Designing a minibinder against lincosamide nucleotidyltransferase

A site made largely of loops poses an awkward chemical problem. Its exposed backbone groups and charged side chains are already well served by water, while its nonpolar surface is scattered over aromatic rings and prolines. A binder must cover those rings and compensate for the hydrogen bonds to water that it displaces. Here the site belongs to lincosamide nucleotidyltransferase A/C/D/E, and the binder is a three-helix protein of 63 residues. All structures and outcomes below are computational predictions, and none comes from an assay.

Target sequence: MTGDEVVRLLATLADDGIRVWVAGGWAVDALVGRTTRPHGDLDVAVDAAQLPQSLDLLRRAGFAVTVDWSPARLELRHADGRCLDVHPVEFAADGGGVQRGHEGPDFDYAPDGFTSGTIAGASVPCLSARQQLAFRRGYPPRPVDEHDVALLRPLAASAG

Starting binder: LEEYIRYKVYVNFPQGPQSIEKMIRFIMKELKAEGVKASEEEVRKMYEKFYKEEQERRDREDR

Predicted starting complex, target first:
Amino acid sequence: MTGDEVVRLLATLADDGIRVWVAGGWAVDALVGRTTRPHGDLDVAVDAAQLPQSLDLLRRAGFAVTVDWSPARLELRHADGRCLDVHPVEFAADGGGVQRGHEGPDFDYAPDGFTSGTIAGASVPCLSARQQLAFRRGYPPRPVDEHDVALLRPLAASAG
Amino acid sequence: LEEYIRYKVYVNFPQGPQSIEKMIRFIMKELKAEGVKASEEEVRKMYEKFYKEEQERRDREDR
């Protein structure tokens, strides 16, 4: 996916009232404000309460569910080769949330885990630097993880 | 036990990276609930080995 395609997809979901945030590799670039590396898939966090509405809208946009790891994750694919990974989040009253694991631990989102960044010159919702770092801890890093962590660390420190 | 831990790596890897410590605690809780005796150190060694194998497999397939 290109940055323009990401922005259009996010706008489509948001126009229908869906709460959505950029996650994964695109979220790093959103906070940096430029493309820092190639990205294949788009990862998004969505409000789990809106998952049926989200999937229906994505289906009408030409995406089909190709892999279902519910409740944790669904992979969707468009015939043109675009790939989207949907991460449903159950939000709490404090603004944090939980992404339920599939036969594994849950993923925790802090109340300050959500912010805004920039993709292709447009403001987009995304995961905060601290939240993204939290998801990249506790396992042996790949080179791409080292790249992303190096970019995220100064941003998390600045946000204070 | 090996097959179980390999399965846990397989299904959890696509969901996104998880802290190994969280995974081990989750696995130990499940083993205890099923009455399976295994040391945390043995489980950790198997998990880390199979995690590395799965990561290498995915890296070879990533284009």
């Amino acid at each position: 996916m290109t940055g323009d395609e990401v922005v259009r997809l996010l706008a489509t979901l948001a126009d229908d009232g869906i709460r959505v945030w950029v996650a994964g590799g695109w979220a790093v670039d959103a906070l940096v404000g430029r493309t820092t590396r190639p990205h294949g898939d788009l990862d998004v966090a969505v409000d789990a309460a809106q998952l049926p509405q989200s999937l229906d809208l994505l289906r009408r946009a030409g995406f089909a569910v190709t892999v279902d790891w519910s409740p944790a994750r669904l992979e969707l694919r468009h015939a043109d080769g675009r790939c989207l990974d949907v991460h449903p989040v159950e939000f709490a009253a404090d603004g944090g949330g939980v992404q339920r694991g599939h036969e594994g631990p849950d993923f925790d989102y802090a109340p300050d885990g959500f912010t805004s960044g920039t993709i292709a010159g447009a403001s987009v919702p995304c995961l905060s630097a601290r939240q993204q770092l939290a998801f990249r801890r506790g396992y042996p890093p790949r080179p791409v993880d080292e790249h992303d962590v190096a970019l995220l660390r100064p941003l998390a420190a600045s946000a204070g | 036990l090996e097959e179980y831990i390999r399965y846990k790596v397989y299904v959890n890897f696509p969901q996104g990276p998880q802290s190994i410590e969280k995974m081990i605690r989750f696995i130990m809780k499940e083993l205890k609930a099923e009455g399976v005796k295994a040391s945390e150190e043995e489980v950790r060694k198997m998990y880390e080995k199979f995690y590395k194998e799965e990561q290498e497999r995915r890296d070879r397939e990533d284009r």

Each trial mutates the parent, meaning the best design so far, and its mutations carry forward only if the variant improves on that parent. Mutated residues always belong to the binder.

1. Ser19→Phe changes a loop residue that only grazes target Arg137 and Gly138. Predicted binding after this mutation is weaker. The variant cannot be placed reliably on the target, so it is only an inference that the loop lacks room for a large ring.

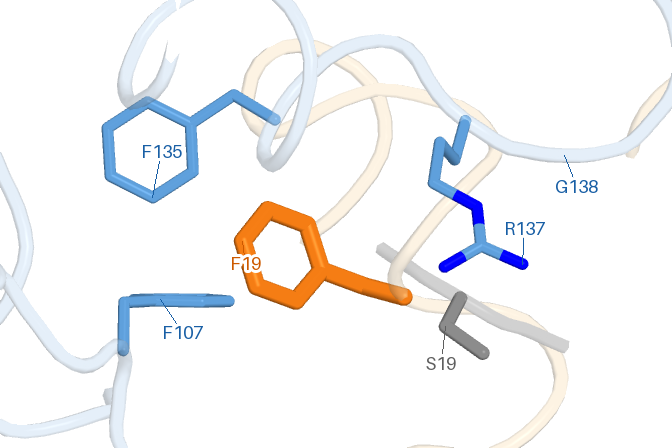
Ser19→Phe near target Phe107, Phe135, Arg137 and Gly138, with the old side chain gray, the new one orange and target residues blue. Only one of the repeated predictions is pictured each time, with dashes for its possible hydrogen bonds; a bond that most other predictions lack is treated as absent in the text.

2. Pro17→Tyr replaces a loop residue resting against target Tyr139. Relative to the parent, it leaves the computed association about the same. The tyrosine lies against target Gly24 and Phe135 instead, perhaps trading one contact for others of similar worth.

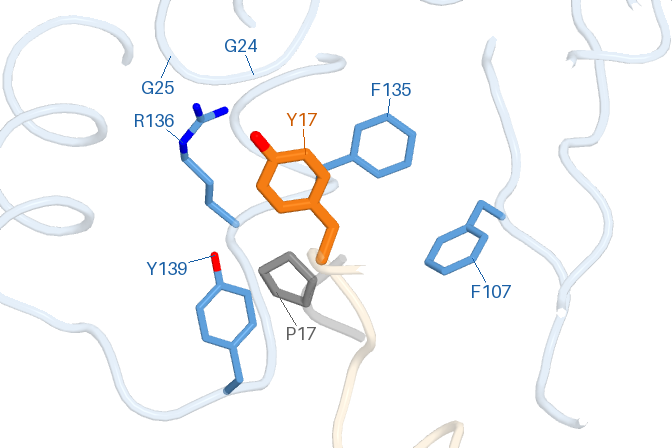
Pro17→Tyr with target Gly24, Phe135 and Tyr139.

3. Met23→Ala and Tyr51→Trp alter helical residues that cover target Pro105 and Pro140, respectively. Carrying both, the binder is predicted to interact more weakly than the parent. Its placement is uncertain, and either the lost methionine surface or the bulkier indole could be responsible.

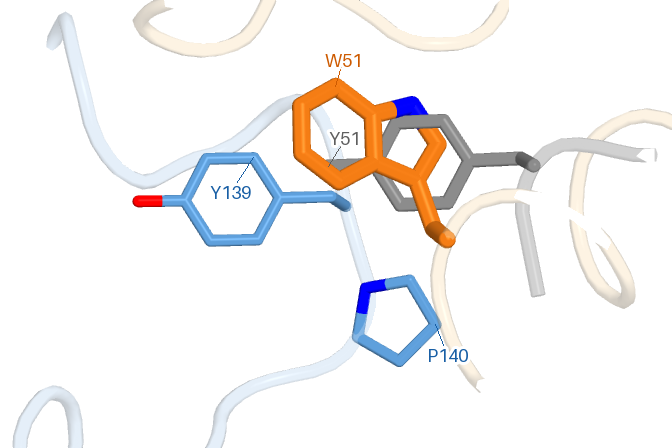
Tyr51→Trp beside target Tyr139 and Pro140.

4. Lys8→Gln, Pro14→Leu and Ile20→Val come together. Lys8 forms a salt bridge with target Glu103 and hydrogen-bonds to its backbone. Pro14 touches target Trp69, Ile20 touches target Tyr139 and Pro140, and their backbones bond to target Arg73 and Gly138, respectively. Predicted binding afterward is about the same. With no dependable model of the complex, we cannot tell harmless mutations from effects that cancel.

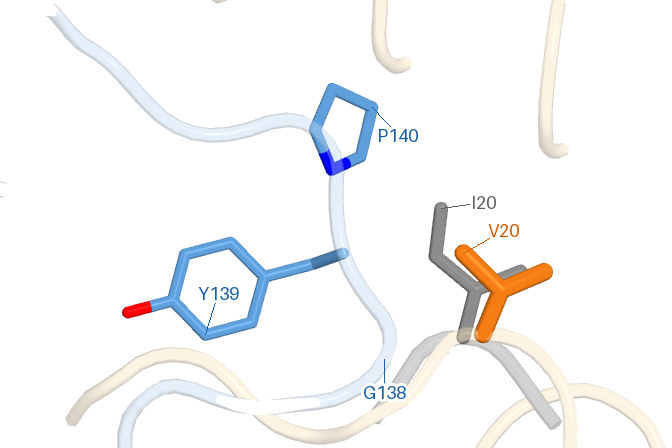
Ile20→Val with target Gly138, Tyr139 and Pro140.

5. Gly16→Ser adds a side chain to a loop position that brushes target Phe107. Relative to the parent, it weakens the modelled association. No clear binding arrangement emerges. Glycine allows backbone angles that other residues resist, and this turn may need that freedom.

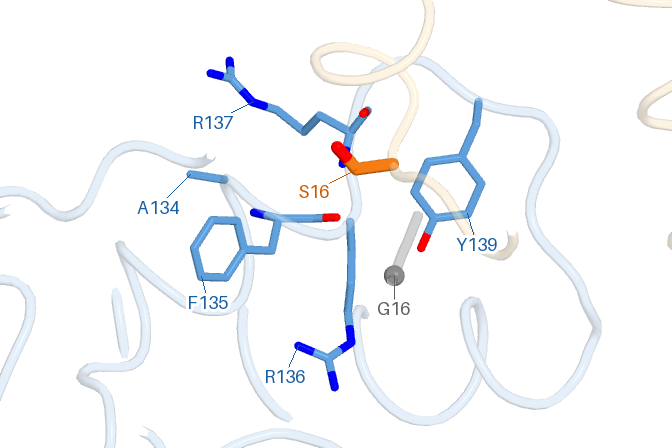
Gly16→Ser, laid onto the parent's pose, near target Phe135, Arg137 and Tyr139.

6. Pro14→Gln changes the helix 1 residue that leans on target Trp69 and bonds through its backbone to target Arg73. Carrying it, the binder forms a far stronger predicted interaction and becomes the parent. Gln14 keeps both contacts. Binder Val11 gains target His102, while binder Tyr7 leaves target Glu103 and binder Lys8 loses its salt bridge there. Restoring the backbone NH that proline lacks may let the helix settle better. Leucine also restores it and brings no gain in trial 4, so either polarity matters too or the accompanying mutations mask the benefit.

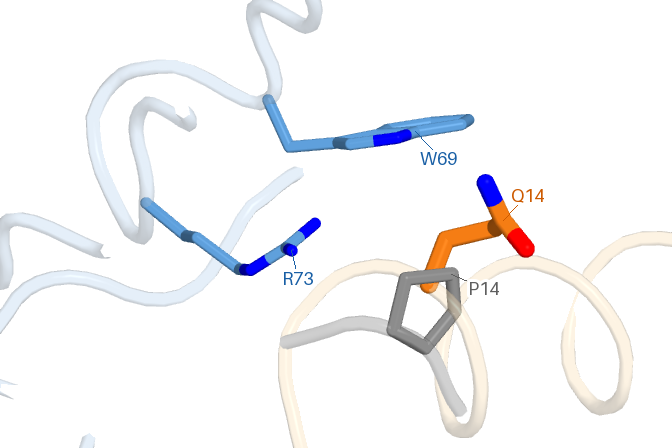
Pro14→Gln beside target Trp69 and Arg73.

7. Tyr10→Leu, Gln15→Ala and Gln55→Met are combined. Tyr10 lies against target Trp69, and Gln55 skims target Arg142. Gln15 touches target Ala72 and Phe107 and hydrogen-bonds to the backbone of target His102. Computed binding after these mutations is weaker. Leu10 makes no lasting contact, Ala15 and Met55 make only faint ones, and binder Val11 leaves target Trp69, although binder Tyr7 regains target Glu103. Uncovering the tryptophan and losing the glutamine's bond are both plausible costs.

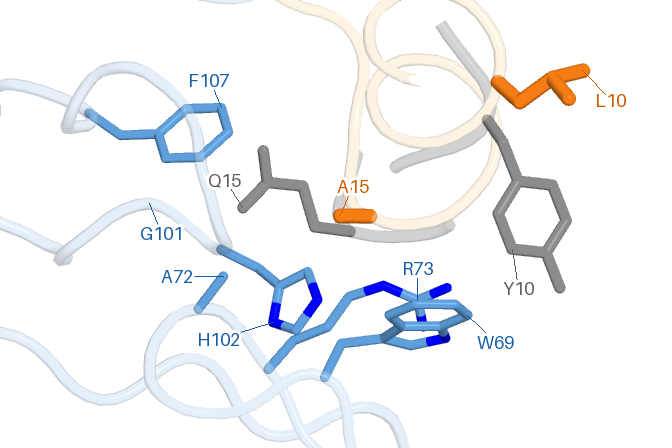
Gln15→Ala and Tyr10→Leu with target Trp69, Ala72, His102 and Phe107.

8. Tyr51→Pro replaces the helix 3 ring that covers target Pro140. Relative to the parent, it weakens the predicted association. Pro51 has no persistent contact with the target, and gains elsewhere do not compensate. Proline probably both gives up useful surface and disturbs the helix.

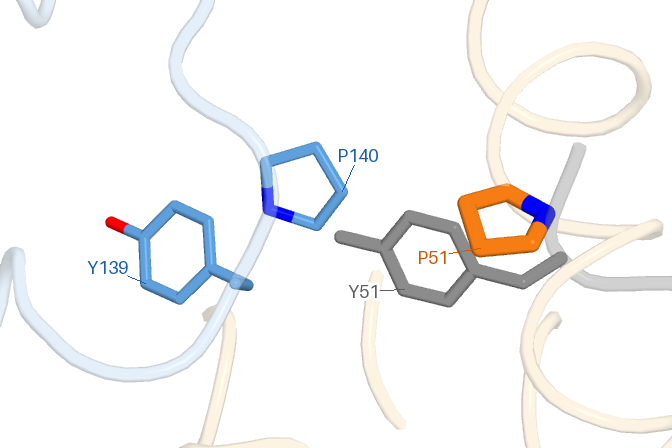
Tyr51→Pro near target Tyr139 and Pro140.

9. Gln15→Arg changes the residue that fits against target Ala72 and Phe107 and bonds to the target's His102 backbone. Carrying it, the binder is expected to interact more weakly than the parent. Of those partners Arg15 keeps only Phe107, and binder Val11 loses target Trp69. As with alanine, the missing hydrogen bond suggests that glutamine's length and neutral amide suit this spot.

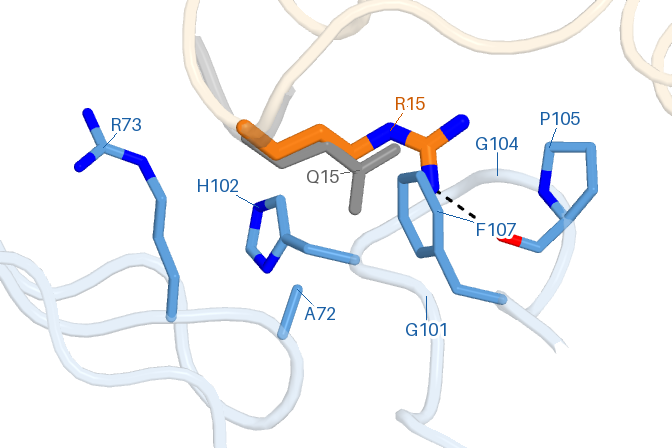
Gln15→Arg among target Ala72, Arg73, His102 and Phe107.

10. Gln14→Asn shortens the residue that meets target Trp69 and Arg73. Predicted binding is essentially unchanged, so Gln14 stays. Asn14 preserves the ring contact and the backbone hydrogen bond, suggesting that the exact reach of the amide matters little.

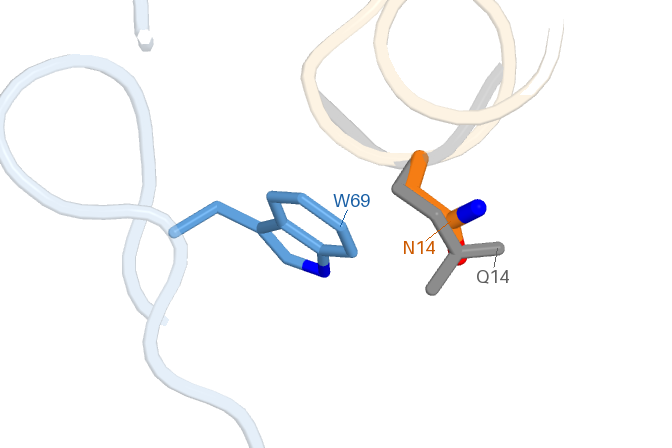
Gln14→Asn beside target Trp69.

11. Ser39→Thr adds a methyl group to a loop residue with no regular partner on the target. Relative to the parent, it makes no appreciable difference to the computed association. Thr39 has no partner either, as fits a position outside the interface.

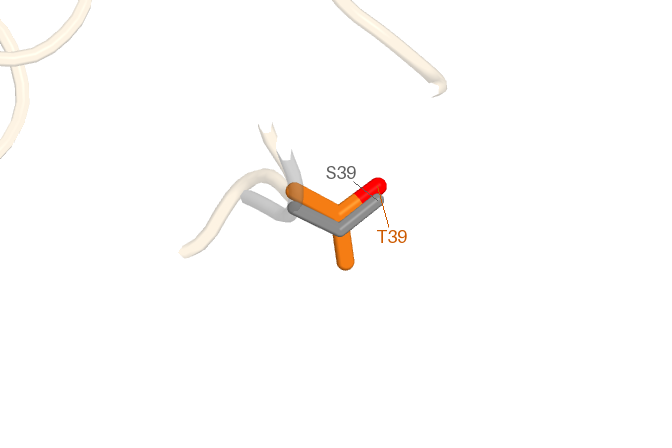
Ser39→Thr, with no target residue close enough to be drawn.

12. Ile20→Ala trims a helix 2 residue that rests on target Tyr139 and pairs its backbone with that of target Gly138. Carrying it, the binder forms a weaker modelled interaction than the parent. The backbone bond survives but the tyrosine contact goes, which points to lost hydrophobic packing.

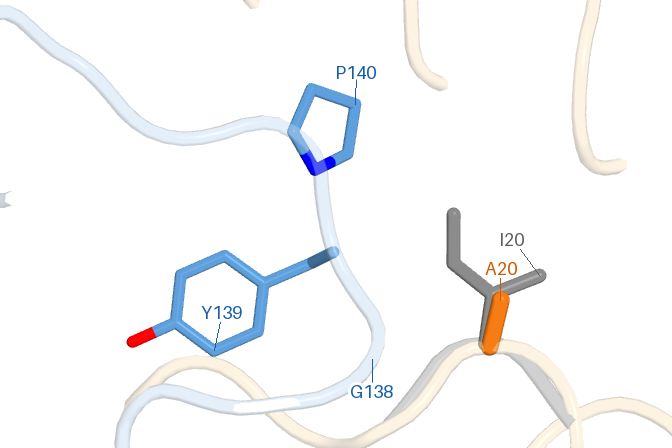
Ile20→Ala with target Gly138, Tyr139 and Pro140.

13. Lys8→Arg and Val11→Tyr alter helix 1, where Lys8 bonds to the backbone of target Glu103 and Val11 nestles against target Trp69 and His102. Predicted binding after the pair is far weaker, and the complex has no trustworthy geometry. Tyrosine may be too large for the valine's space, but its effect is not separated from the arginine's.

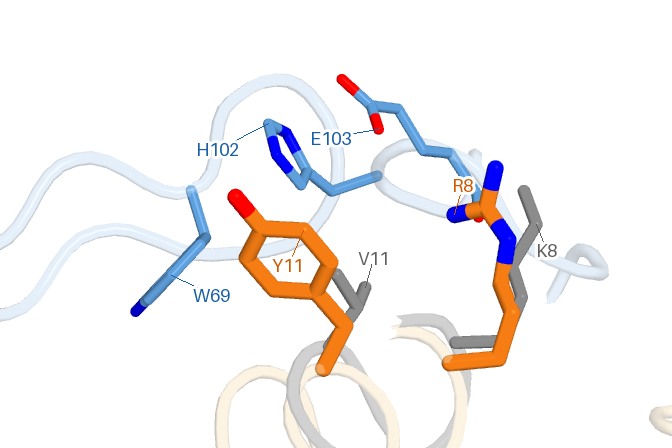
Val11→Tyr and Lys8→Arg near target Trp69, His102 and Glu103.

14. Val11→Tyr now joins Gln18→Phe and Ile20→Asn. Val11 and Ile20 have the contacts just described, while Gln18 lies against target Pro105 and Phe107 and bonds to the target backbone at Pro105 and Asp106. Relative to the parent, the set greatly weakens the predicted association. The binder's position is unresolved, but crowding, lost hydrogen bonds and lost hydrophobic surface could all contribute. Tyr11 is common to this trial and the previous one, which makes it a suspect without isolating it.

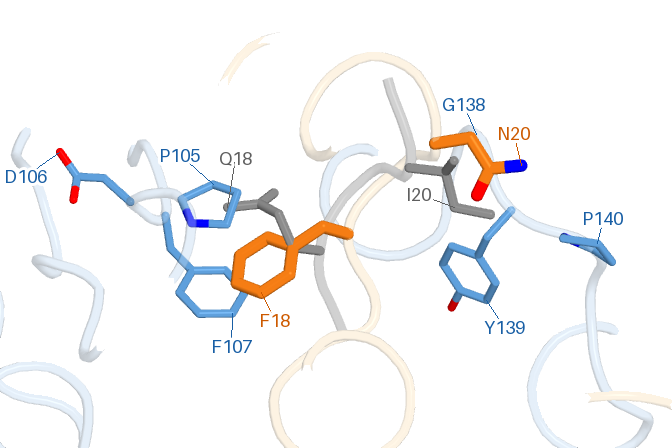
Gln18→Phe and Ile20→Asn with target Pro105, Asp106, Phe107 and Tyr139.

15. Asn12→Gln, Ser19→Pro and Gln55→Arg alter lightly engaged residues. Asn12 has no stable contact in this parent, Ser19 skims target Arg137 through Tyr139, and Gln55 grazes target Arg142. Carrying all three, the binder forms a stronger predicted interaction and becomes the parent. Gln12 remains free, Pro19 sits against target Gly138, and Arg55 lies along target Arg142 despite their like charges. Binder Tyr7 also bonds to target Glu103, and binder Gln15 closes against target His102. Proline may stiffen the loop in a useful shape, though no single mutation can take the credit.

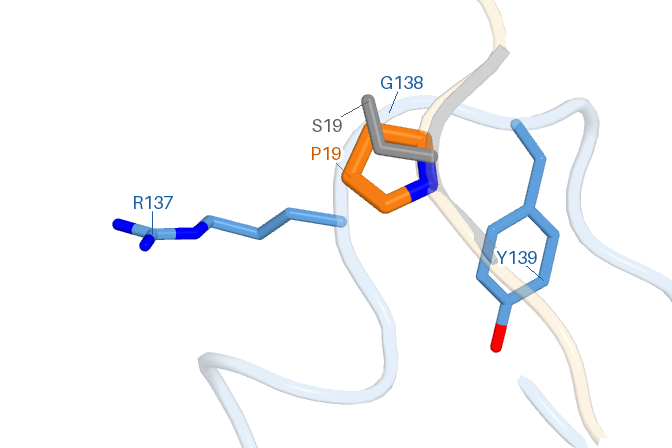
Ser19→Pro beside target Arg137, Gly138 and Tyr139.

16. Gln14→Trp, Gly16→Trp and Pro17→Leu change residues next to target Trp69, Phe107 and Tyr139, respectively. Computed binding afterward is far weaker. Trp14 retains the glutamine's contacts, and Leu17 touches target Tyr139 and Arg142. Trp16 reaches a broad patch including target His87, Phe107 and Phe135, and bonds to target Gln99 and Tyr109. Meanwhile, binder Tyr10 leaves target Trp69, and the bonds to target Glu103 rearrange. The added contacts do not explain the decline, but fitting so much bulk may strain the turn.

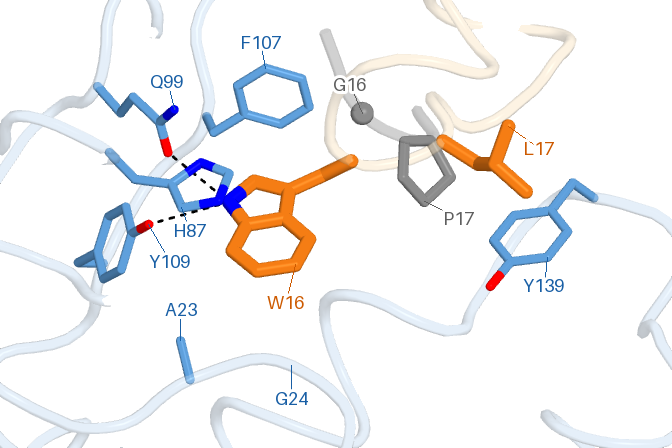
Gly16→Trp and Pro17→Leu among target His87, Gln99, Phe107, Tyr109 and Tyr139.

17. Tyr51→Phe removes the hydroxyl from the ring on target Pro140. Relative to the parent, it leaves the predicted association about the same, and it is not kept. Phe51 covers target Tyr139 as well as Pro140, and binder Arg55 bonds to that proline's backbone, but binder Val11 loses target His102. The hydroxyl appears dispensable.

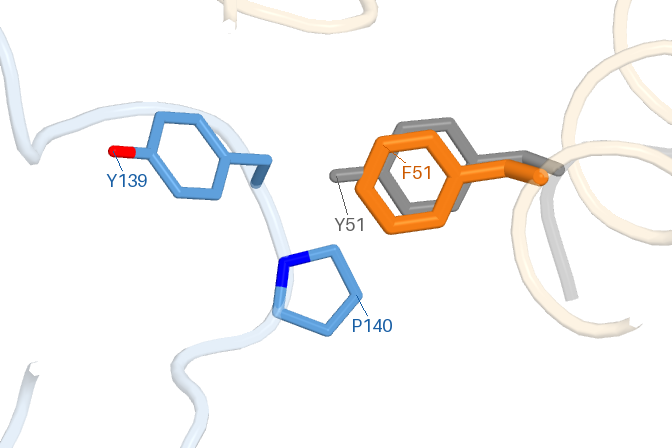
Tyr51→Phe beside target Tyr139 and Pro140.

18. Pro17→Leu and Tyr51→Phe change residues resting on target Tyr139 and Pro140, respectively. Carrying both, the binder forms a stronger predicted interaction than the parent, and both are kept. Leu17 and Phe51 each touch target Tyr139, while Phe51 and Arg55 engage target Pro140 as in trial 17. Since Phe51 alone is neutral, the gain points to Leu17, by itself or in cooperation with the phenylalanine. Leucine may fit the target's tyrosine better than proline does, a benefit the tryptophans of trial 16 could have overwhelmed.

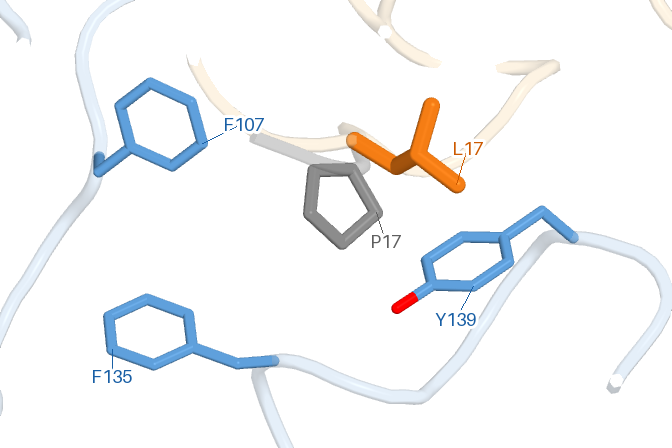
Pro17→Leu with target Phe107, Phe135 and Tyr139.

The best design overall is that of trial 18, carrying Asn12→Gln, Pro14→Gln, Pro17→Leu, Ser19→Pro, Tyr51→Phe and Gln55→Arg. It is predicted to bind far better than the starting binder, and its interface is modelled with confidence.

Final binder: LEEYIRYKVYVQFQQGLQPIEKMIRFIMKELKAEGVKASEEEVRKMYEKFFKEERERRDREDR

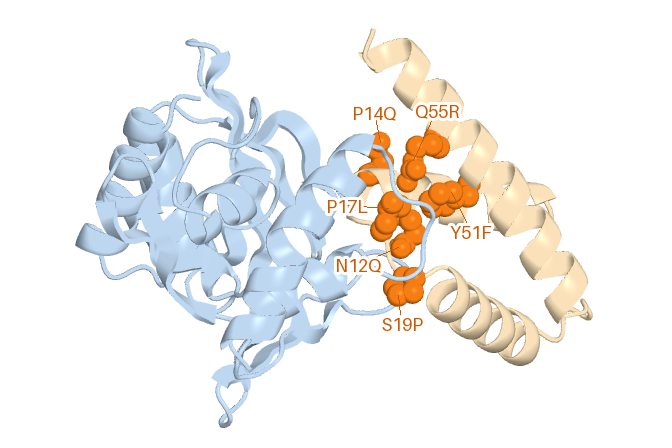
The whole final complex, with the target pale blue, the binder pale orange and the side chains that differ from the start as orange spheres.

Against this target, the predictions favor closely fitted cover for the exposed rings. Target Trp69 is met by binder Tyr10, a compact Val11 and an amide at position 14, where glutamine and asparagine serve about equally. Target Tyr139 and Pro140 are met by aliphatic side chains at binder positions 17 and 20 and a six-membered aromatic ring at 51. Binder Met23 and Phe26 cover target Pro105, though neither is tested alone.

The predictions also favor polar side chains that reach the backbone of the target loop from His102 to Asp106. Binder Gln15 has the clearest support, with Lys8, Gln18 and Lys22 making similar bonds. A salt bridge to target Glu103 appears optional. In the binder's own loop, the favored design has glycine at 16 and proline at 19, although that proline, like Gln12 and Arg55, is supported only as part of a group.

The predictions argue against proline at binder helix positions 14 and 51, a side chain at 16, phenylalanine at 19, arginine at 15 and alanine at 20. Less directly, they also disfavor a bulky ring at binder position 11.